Student: The target is a Bacteroidota outer membrane protein with a beta-barrel domain: MKLIYLLVAALFLQSSSLFSQDYVFGVKAGLNNNTIGDINSRGGSIAVGKPNEVFGPNKEISYQIGAYFMAEFGSFFIRPELNYVSLKNNYDFPLRKANWETSKIEFPILLGVEVFEPISIYAGPSFNFFDEVILDGVQVTSFSDGGPDLEDKSISLNFGVMFRYNRFGIDLRYEISTNETEEELLDINNSAYGVNLADLRVYKPKMLRLSLFIDLFRTDGTSLADLFKNDNNCGCPY

The starting design is a 72-residue minibinder: DLAAILVLEYILAILQIIIEDLEEDIKEKEEDGDSDDDDIEEEKEILAILKTIRAILQIILAKLKQQYAEQQ

In silico complex, binder last:
């Protein structure tokens, strides 16, 4: 309803006049690892007669890059971000290692507070948009339509700690999905990997992330260019 | 101020949800018997850190609430 938008805008304008505000735009990059499920072989493996073996994932370090906008209201802030996140794992199947890979675009909306300089904490939801998951060796057959599948859209919850110094910062973030996956039957190339039919067990995605970030523009008059300034550019009083 | 108190309460509520989820996940993995002991230990370490942070934030929240009440 158009009237509803006018009411929200009026409330926002009213709230803005009650708080001191600074705005920041910046970029971030970092590393992650994530949790995925076990794969239970149903048997029929060629290798070593292991018909009913459970294969746990080996976590791999992957990366994220992104941008953030941050509105600071005294001691608290709101921080929307837009990030590309690469996700990796692998399984040690009897004959060959199988790589598990996907990526997502995420839109976190974080609310935080500076508890004492230089430390801030935050929490909030993230809206996730996943690409197709690729697990090496998975086949489309009469028993399985492929996979593994991950919901292409999901919501996760984040909690994190920031350390800020000047224009730079370090961000440590823990993320959990609000939903579990479903158990899924996989048909894996037995002659190549030594696993035939297998069940991907239910799991809840979790992620530990460590990022570095830099403020590119701030309304307090500082910029990234100040870090690369040569002394004799301009003596202008403005 | 009141806004900082409300934001911190919000953050603690989300942290509580995350802690409870991780506790349930650890319990399920221990009951399963097939889960990797290293994975369970990693989750327990994360849980311990999160619980420590929660305790610190609860102390900070209490101090902020006391300061706010004294201004009234």
């Amino acid at each position: 309803m158009k009237l509803i938008y006018l009411l929200v805008a009026a409330l926002f304008l009213q709230s803005s006049s009650l708080f001191s505000q600074d705005y920041v735009f910046g970029v971030k990059a970092g590393l992650n690892n994530n949790t995925i499920g076990d794969i239970n072989s149903r048997g029929g493996s060629i290798a070593v007669g292991k018909p009913n073996e459970v294969f746990g994932p080996n976590k791999e370090i992957s990366y994220q890059i992104g941008a953030y906008f941050m509105a600071e209201f005294g001691s608290f802030f709101i921080r929307p971000e837009l990030n590309y996140v690469s996700l990796k794992n692998n399984y040690d199947f009897p004959l060959r290692k199988a790589n598990w890979e996907t990526s997502k675009i995420e839109f976190p909306i974080l609310l935080g507070v500076e508890v004492f300089e230089p430390i801030s904490i935050y929490a909030g939801p993230s809206f996730n948009f996943f690409d197709e998951v690729i697990l090496d060796g998975v086949q489309v057959t009469s028993f399985s339509d492929g996979g593994p599948d991950l919901e292409d859209k999901s919501i996760s919850l984040n909690f994190g700690v920031m350390f800020r110094y000047n224009r730079f910062g370090i961000d440590l973030r823990y993320e959990i999905s609000t939903n579990e996956t479903e158990e899924e039957l996989l048909d894996i190339n037995n002659s190549a990997y030594g696993v035939n039919l297998a069940d991907l067990r239910v799991y809840k995605p979790k992620m530990l992330r460590l990022s570095l970030f830099i403020d590119l523009f701030r309304t307090d008059g500082t910029s990234l260019a100040d870090l690369f300034k040569n002394d004799n550019n301009c003596g202008c009083p403005y | 101020d009141l806004a900082a108190i409300l934001v911190l309460e919000y953050i603690l509520a989300i942290l509580q949800i995350i802690i409870e989820d991780l506790e349930e996940d650890i319990k399920e993995k221990e009951e399963d018997g097939d889960s990797d002991d290293d994975d369970i230990e990693e989750e327990k370490e994360i849980l311990a850190i999160l619980k420590t942070i929660r305790a610190i934030l609860q102390i900070i929240l209490a101090k902020l609430k006391q300061q706010y009440a004294e201004q009234q």

How does it sit?

Tutor: Its two helices lie against the target's strands. Binder V7, Y10, I11, L15, I18, L50 and L57 cover a hydrophobic stretch that includes target L111, I121, F159 and Y174. Further along, acidic binder residues pair with target K59, R201, K204 and K206. Every structure and binding outcome we discuss is computed, not measured.

Student: Binder I60, in helix 2, rests on target V115. Would you rate I60M as positive, negative or null for affinity?

Tutor: Null, by prediction, so the starting design remains the incumbent, our best so far. Methionine keeps target V115 and also reaches F116. This spot seems to accept either hydrophobic side chain.

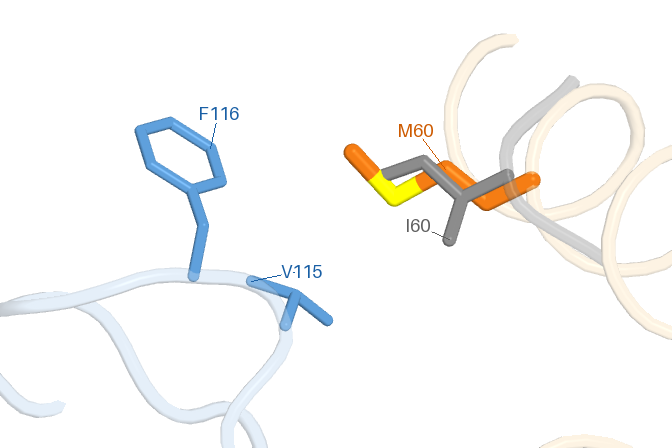
I60M beside target V115 and F116, with the old side chain gray, the new one orange and target residues blue. In every panel, a dashed line is a polar contact in that particular model; the text follows the consensus of the predictions, so the two can differ.

Student: In helix 1, I18 contacts target F159, Y174 and I176, while D25 forms a salt bridge with target K206. My budget only covers mutants that improve binding. Does I18F with D25E qualify?

Tutor: It doesn't; predicted binding drops sharply. The phenylalanine adds target L157, N158 and E175, and the glutamate keeps the bridge. But binder L22 leaves target K206, and binder L57 leaves target F159. Larger side chains may unseat their neighbors, though neither substitution can be blamed individually.

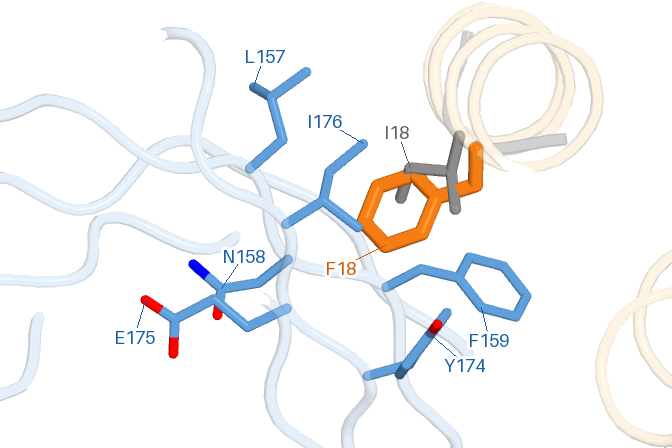
I18F with target L157, N158, F159, Y174, E175 and I176.

Student: Take D25Y alone, replacing that partner of target K206. Is it likely to gain or lose affinity?

Tutor: It is predicted to lose a great deal. Tyrosine lies against K206 but cannot pair with its charge, and binder L22 loses that lysine too. New bridges, from binder K29 to target D38 and binder E43 to target K59, apparently don't compensate.

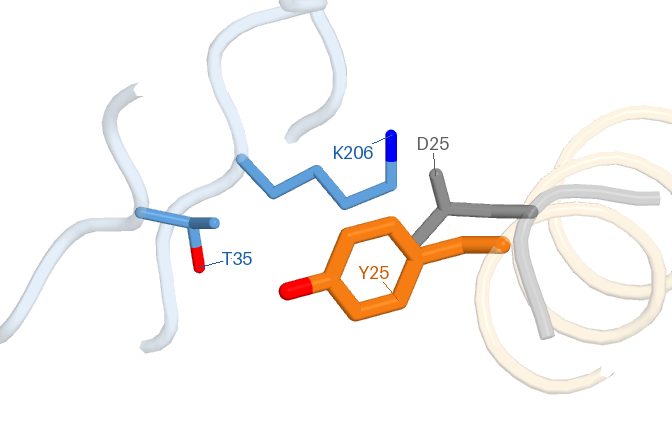
D25Y near target T35 and K206.

Student: In helix 2, L50 touches target F159 and Y174, and L57 touches target I121 and F159. Would L50I with L57F bind any differently from the incumbent?

Tutor: Yes, far more weakly in the prediction, with no reliable placement on the target. Both substitutions are hydrophobic, so shape may be the trouble: isoleucine branches near the backbone, and phenylalanine is bulkier. Either could be responsible.

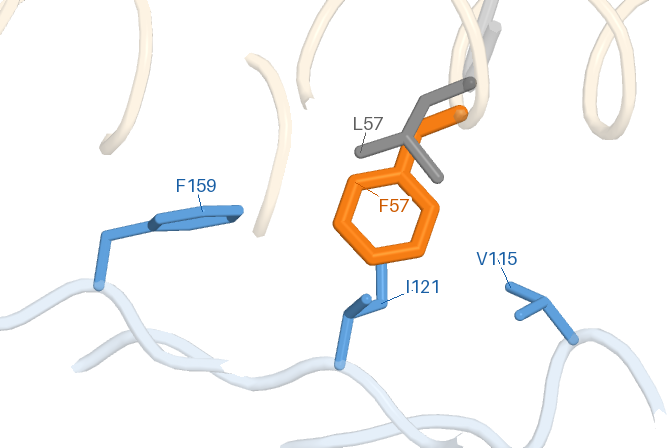
L57F overlaid on the incumbent's pose, with target V115, I121 and F159.

Student: A3, early in helix 1, sits on target F76, and D39, in helix 2, pairs with target K59. How do you rate A3G with D39E?

Tutor: Positive, as computed, and this mutant becomes the incumbent. Glycine only grazes F76, while glutamate keeps the K59 bridge. A longer acid might reach the lysine more comfortably, or losing the methyl might let helix 1 settle. We can't separate the two.

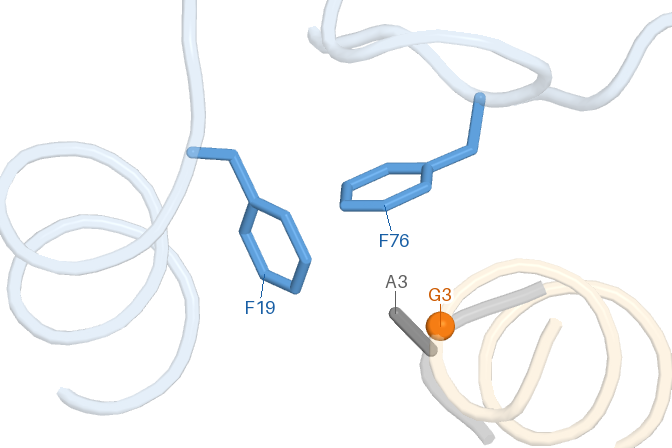
A3G with target F19 and F76.

Student: Next door, binder A4 brushes target S75, F76 and V113. Does A4L earn a place in my budget?

Tutor: No, modelled binding falls steeply. Leucine makes only glancing contact with S75 and V113, and none with F76. There may be no pocket here for a larger side chain, though the contacts hardly explain so big a drop.

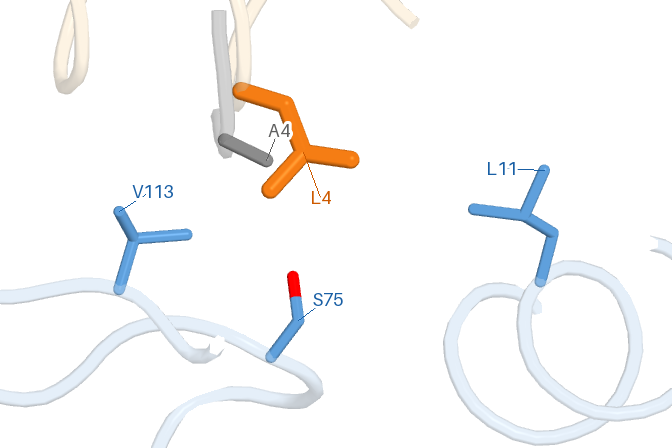
A4L with target L11, S75 and V113.

Student: Y10, in helix 1, leans on target L111. Should Y10S gain or lose affinity?

Tutor: The prediction is a heavy loss. Serine finds no lasting contact, and the distant bridges from binder D32 to target R201 and binder E39 to target K59 disappear. The large ring probably helps seat the whole binder.

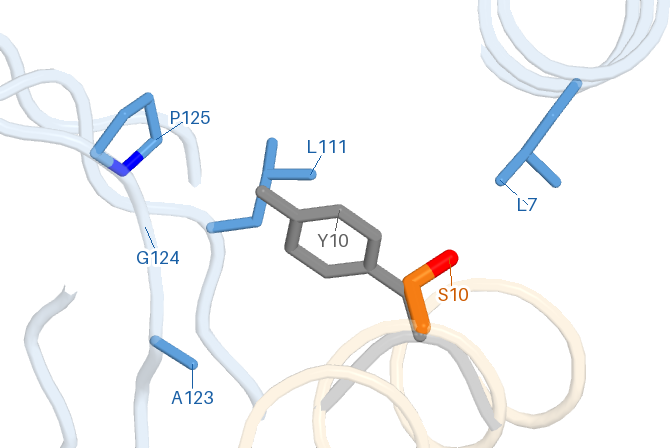
Y10S with target L7, L111, A123, G124 and P125.

Student: Would Y10H, putting a different ring in that position by target L111, change binding?

Tutor: Yes, it is predicted to be much weaker. Histidine still touches L111, so contact alone isn't enough. Taken with serine, this suggests the hydrophobic surface needs a larger, less polar partner.

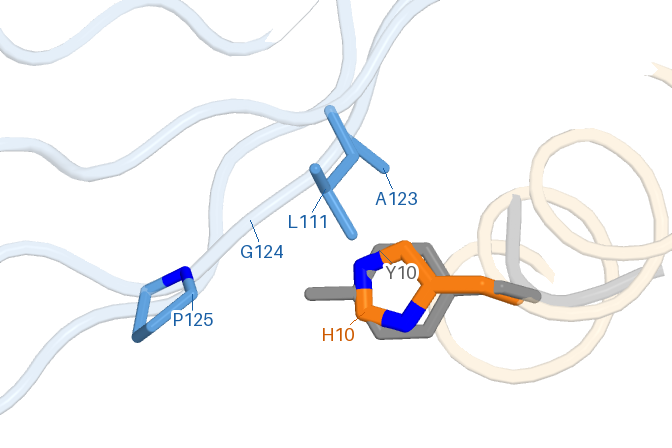
Y10H with target L111, A123, G124 and P125.

Student: One helical turn along, binder I14 lies on target A123. Is I14W positive, negative or null?

Tutor: Negative in the prediction, though not drastically. Tryptophan spreads over target A123, G124, P125 and L157 and hydrogen-bonds to the backbone of N158. Binder V7 and Y10 gain contacts too, but binder I18 loses target F159. The bulky ring may shift the helix, trading a central contact for less useful ones.

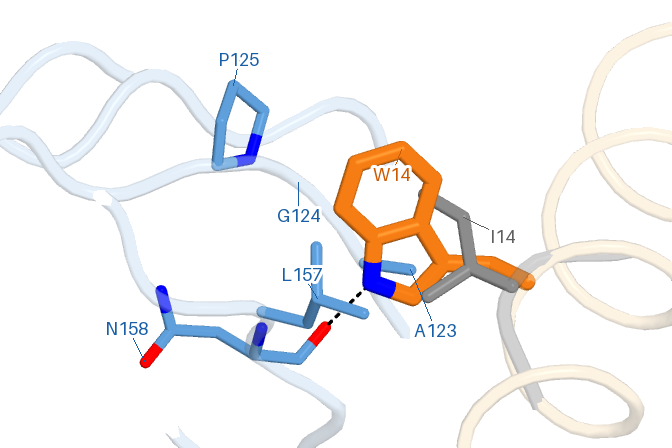
I14W with target A123, G124, P125, L157 and N158.

Student: E43, in helix 2, only skims target K206. Is E43R worth paying for?

Tutor: No, computed binding is far worse, and no dependable bound arrangement emerges. Reversing the charge near a target lysine plausibly causes repulsion, even where direct contact was light.

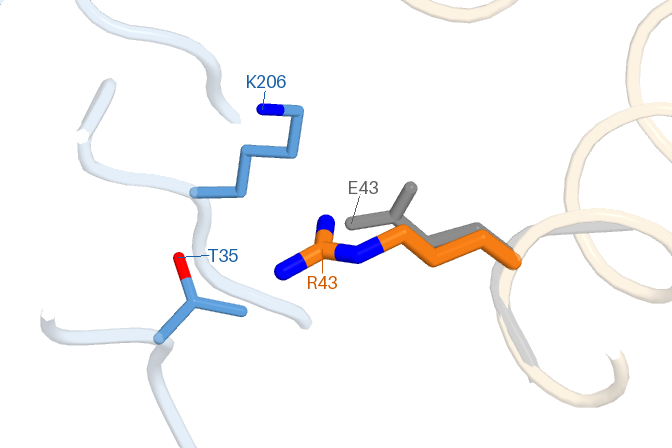
E43R overlaid on the incumbent's pose, with target T35 and K206.

Student: V7, in helix 1, nestles against target F76, L111 and G112, while D34, in the binder's loop, grazes target R201. Assess V7A with D34Y.

Tutor: Expect a large loss of affinity, with the binder's position left uncertain. Alanine would cover less hydrophobic surface, and tyrosine removes a negative charge near an arginine. Either or both could matter.

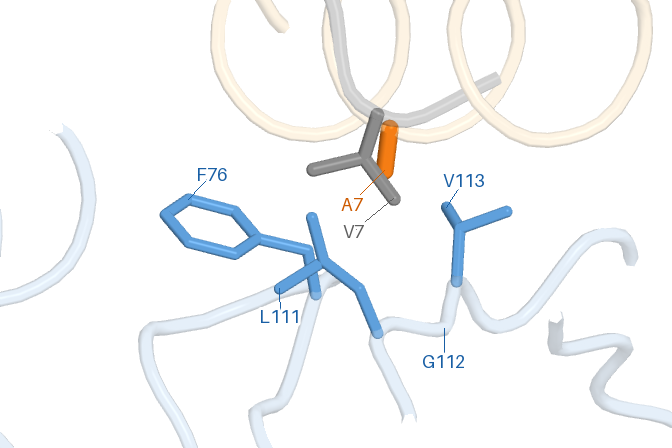
V7A overlaid on the incumbent's pose, with target F76, L111, G112 and V113.

Student: Binder I11 fits among target G112, I121, Y122, A123 and F159, and binder E42, in helix 2, bridges to target K59. Would I11F with E42T bind differently?

Tutor: Yes, far more weakly by prediction, again without a trustworthy pose. Phenylalanine may overfill a snug site, and threonine cannot form the salt bridge. Their separate effects are unknown.

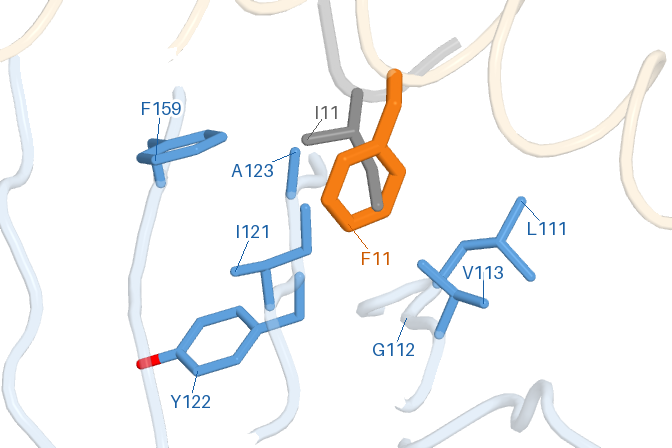
I11F with target L111, G112, V113, I121, Y122, A123 and F159.

Student: Back to binder V7, on target F76, L111 and G112, and binder E39, paired with target K59. Rate V7T with E39Y.

Tutor: Strongly negative, as modelled. Threonine keeps valine's contacts, but brings a hydroxyl to a greasy surface. Tyrosine lies against target T35 and K59 without the charge pairing, and binder I18 loses target F159. Either change in chemistry could account for the result.

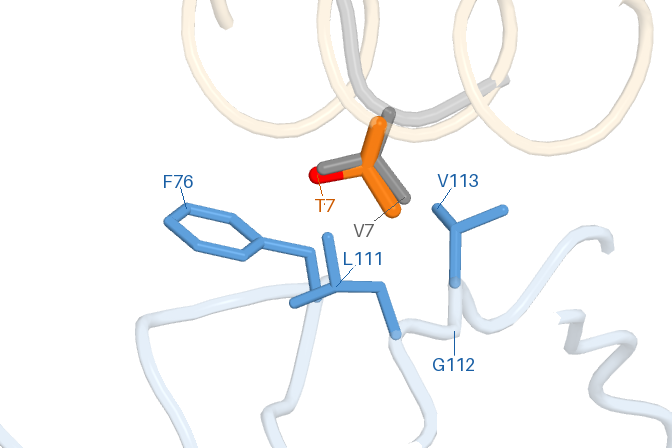
V7T with target F76, L111, G112 and V113.

Student: In helix 1, Y10 contacts target L111 and L15 contacts target F159. Does Y10A with L15D qualify for the budget?

Tutor: It doesn't; predicted binding is much lower. Alanine scarcely reaches L111, and aspartate puts a charge against F159. Binder I18 and L57 both lose target F159, and binder L50 loses target Y174. The hydrophobic center seems to loosen, though we can't divide the blame.

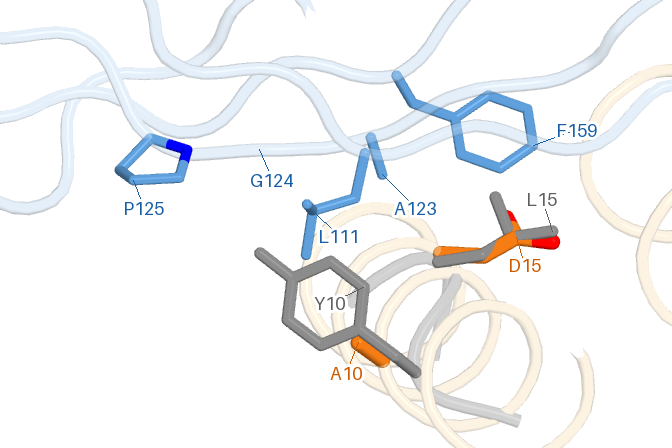
Y10A and L15D with target L111, A123, G124, P125 and F159.

Student: Binder D25 still pairs with target K206. With G3 and E39 now in place, is D25Y likely to gain or lose?

Tutor: A large loss is predicted here too. Tyrosine touches K206 and binder E43 picks up a bridge to it, but binder D21 slips off target I176. Two backgrounds now suggest that an acid elsewhere cannot stand in for D25.

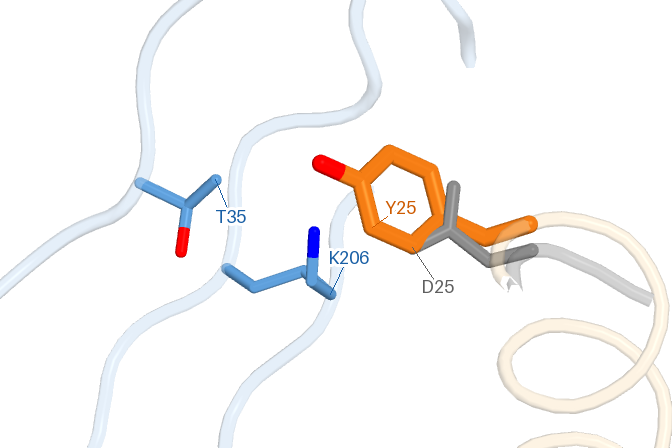
D25Y alongside target T35 and K206.

Student: D36, in the binder's loop, has no consistent contact with the target. Would D36N make any difference?

Tutor: Yes, it is predicted to bind more strongly, and it becomes the incumbent. Asparagine makes no consistent contact either, so the interface doesn't explain the gain. Perhaps removing a charge eases repulsion within this very acidic loop.

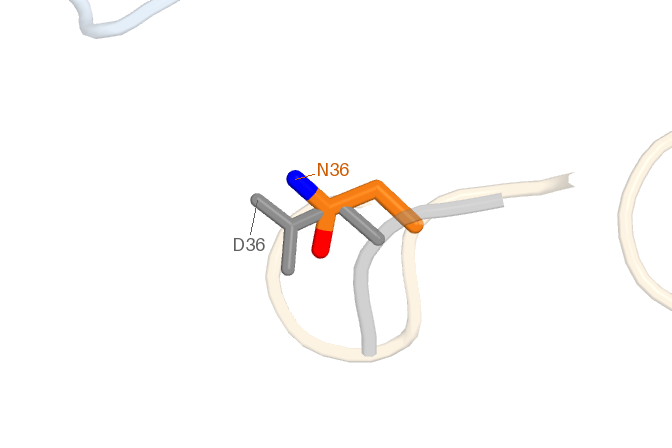
D36N, with no target residue near enough to be drawn.

Student: Which design is best overall, then?

Tutor: That one, carrying A3G, D36N and D39E: DLGAILVLEYILAILQIIIEDLEEDIKEKEEDGDSNDDEIEEEKEILAILKTIRAILQIILAKLKQQYAEQQ

It is predicted to bind better than the start, and its interface is modelled with confidence. In that model, binder L6, V7 and Y10 also meet the target's N-terminal helix, around I4, L7 and L11.

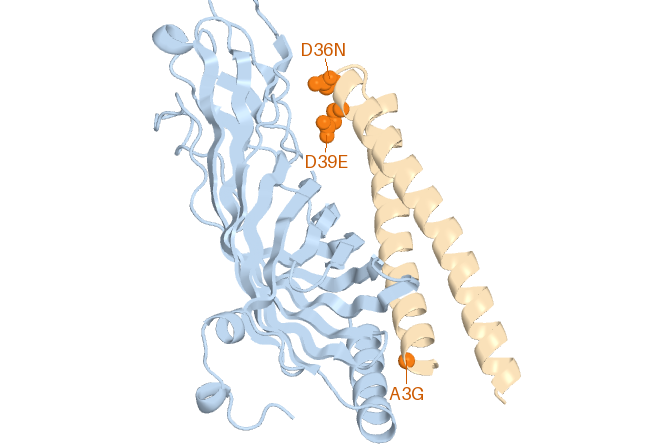
The whole final complex, with the target pale blue, the binder pale orange and side chains that differ from the start as orange spheres.

Student: So what does this target want from a binder?

Tutor: The predictions favor a closely fitted hydrophobic face. Binder V7 and I11 cover the region around target L111, G112 and A123, and Y10 offers a large ring that neither serine nor histidine replaces. Binder L15, I18, L50, I53 and L57 gather around target F159 and Y174, where medium aliphatic side chains appear to fit, although the evidence comes from paired substitutions. Binder position 4 prefers alanine to leucine, 14 prefers isoleucine to tryptophan, and 60 accepts isoleucine or methionine.

They also favor acids facing the target's positive residues: binder D25 at K206 most clearly, with E43 nearby, and more tentatively E39 and E42 at K59, D21 at K204 and D32 at R201. Neutral asparagine is preferred at binder position 36, away from the target. Avoid adding bulk just to gain contacts, putting polar groups on the hydrophobic face, and removing or reversing the negative charges near target K206.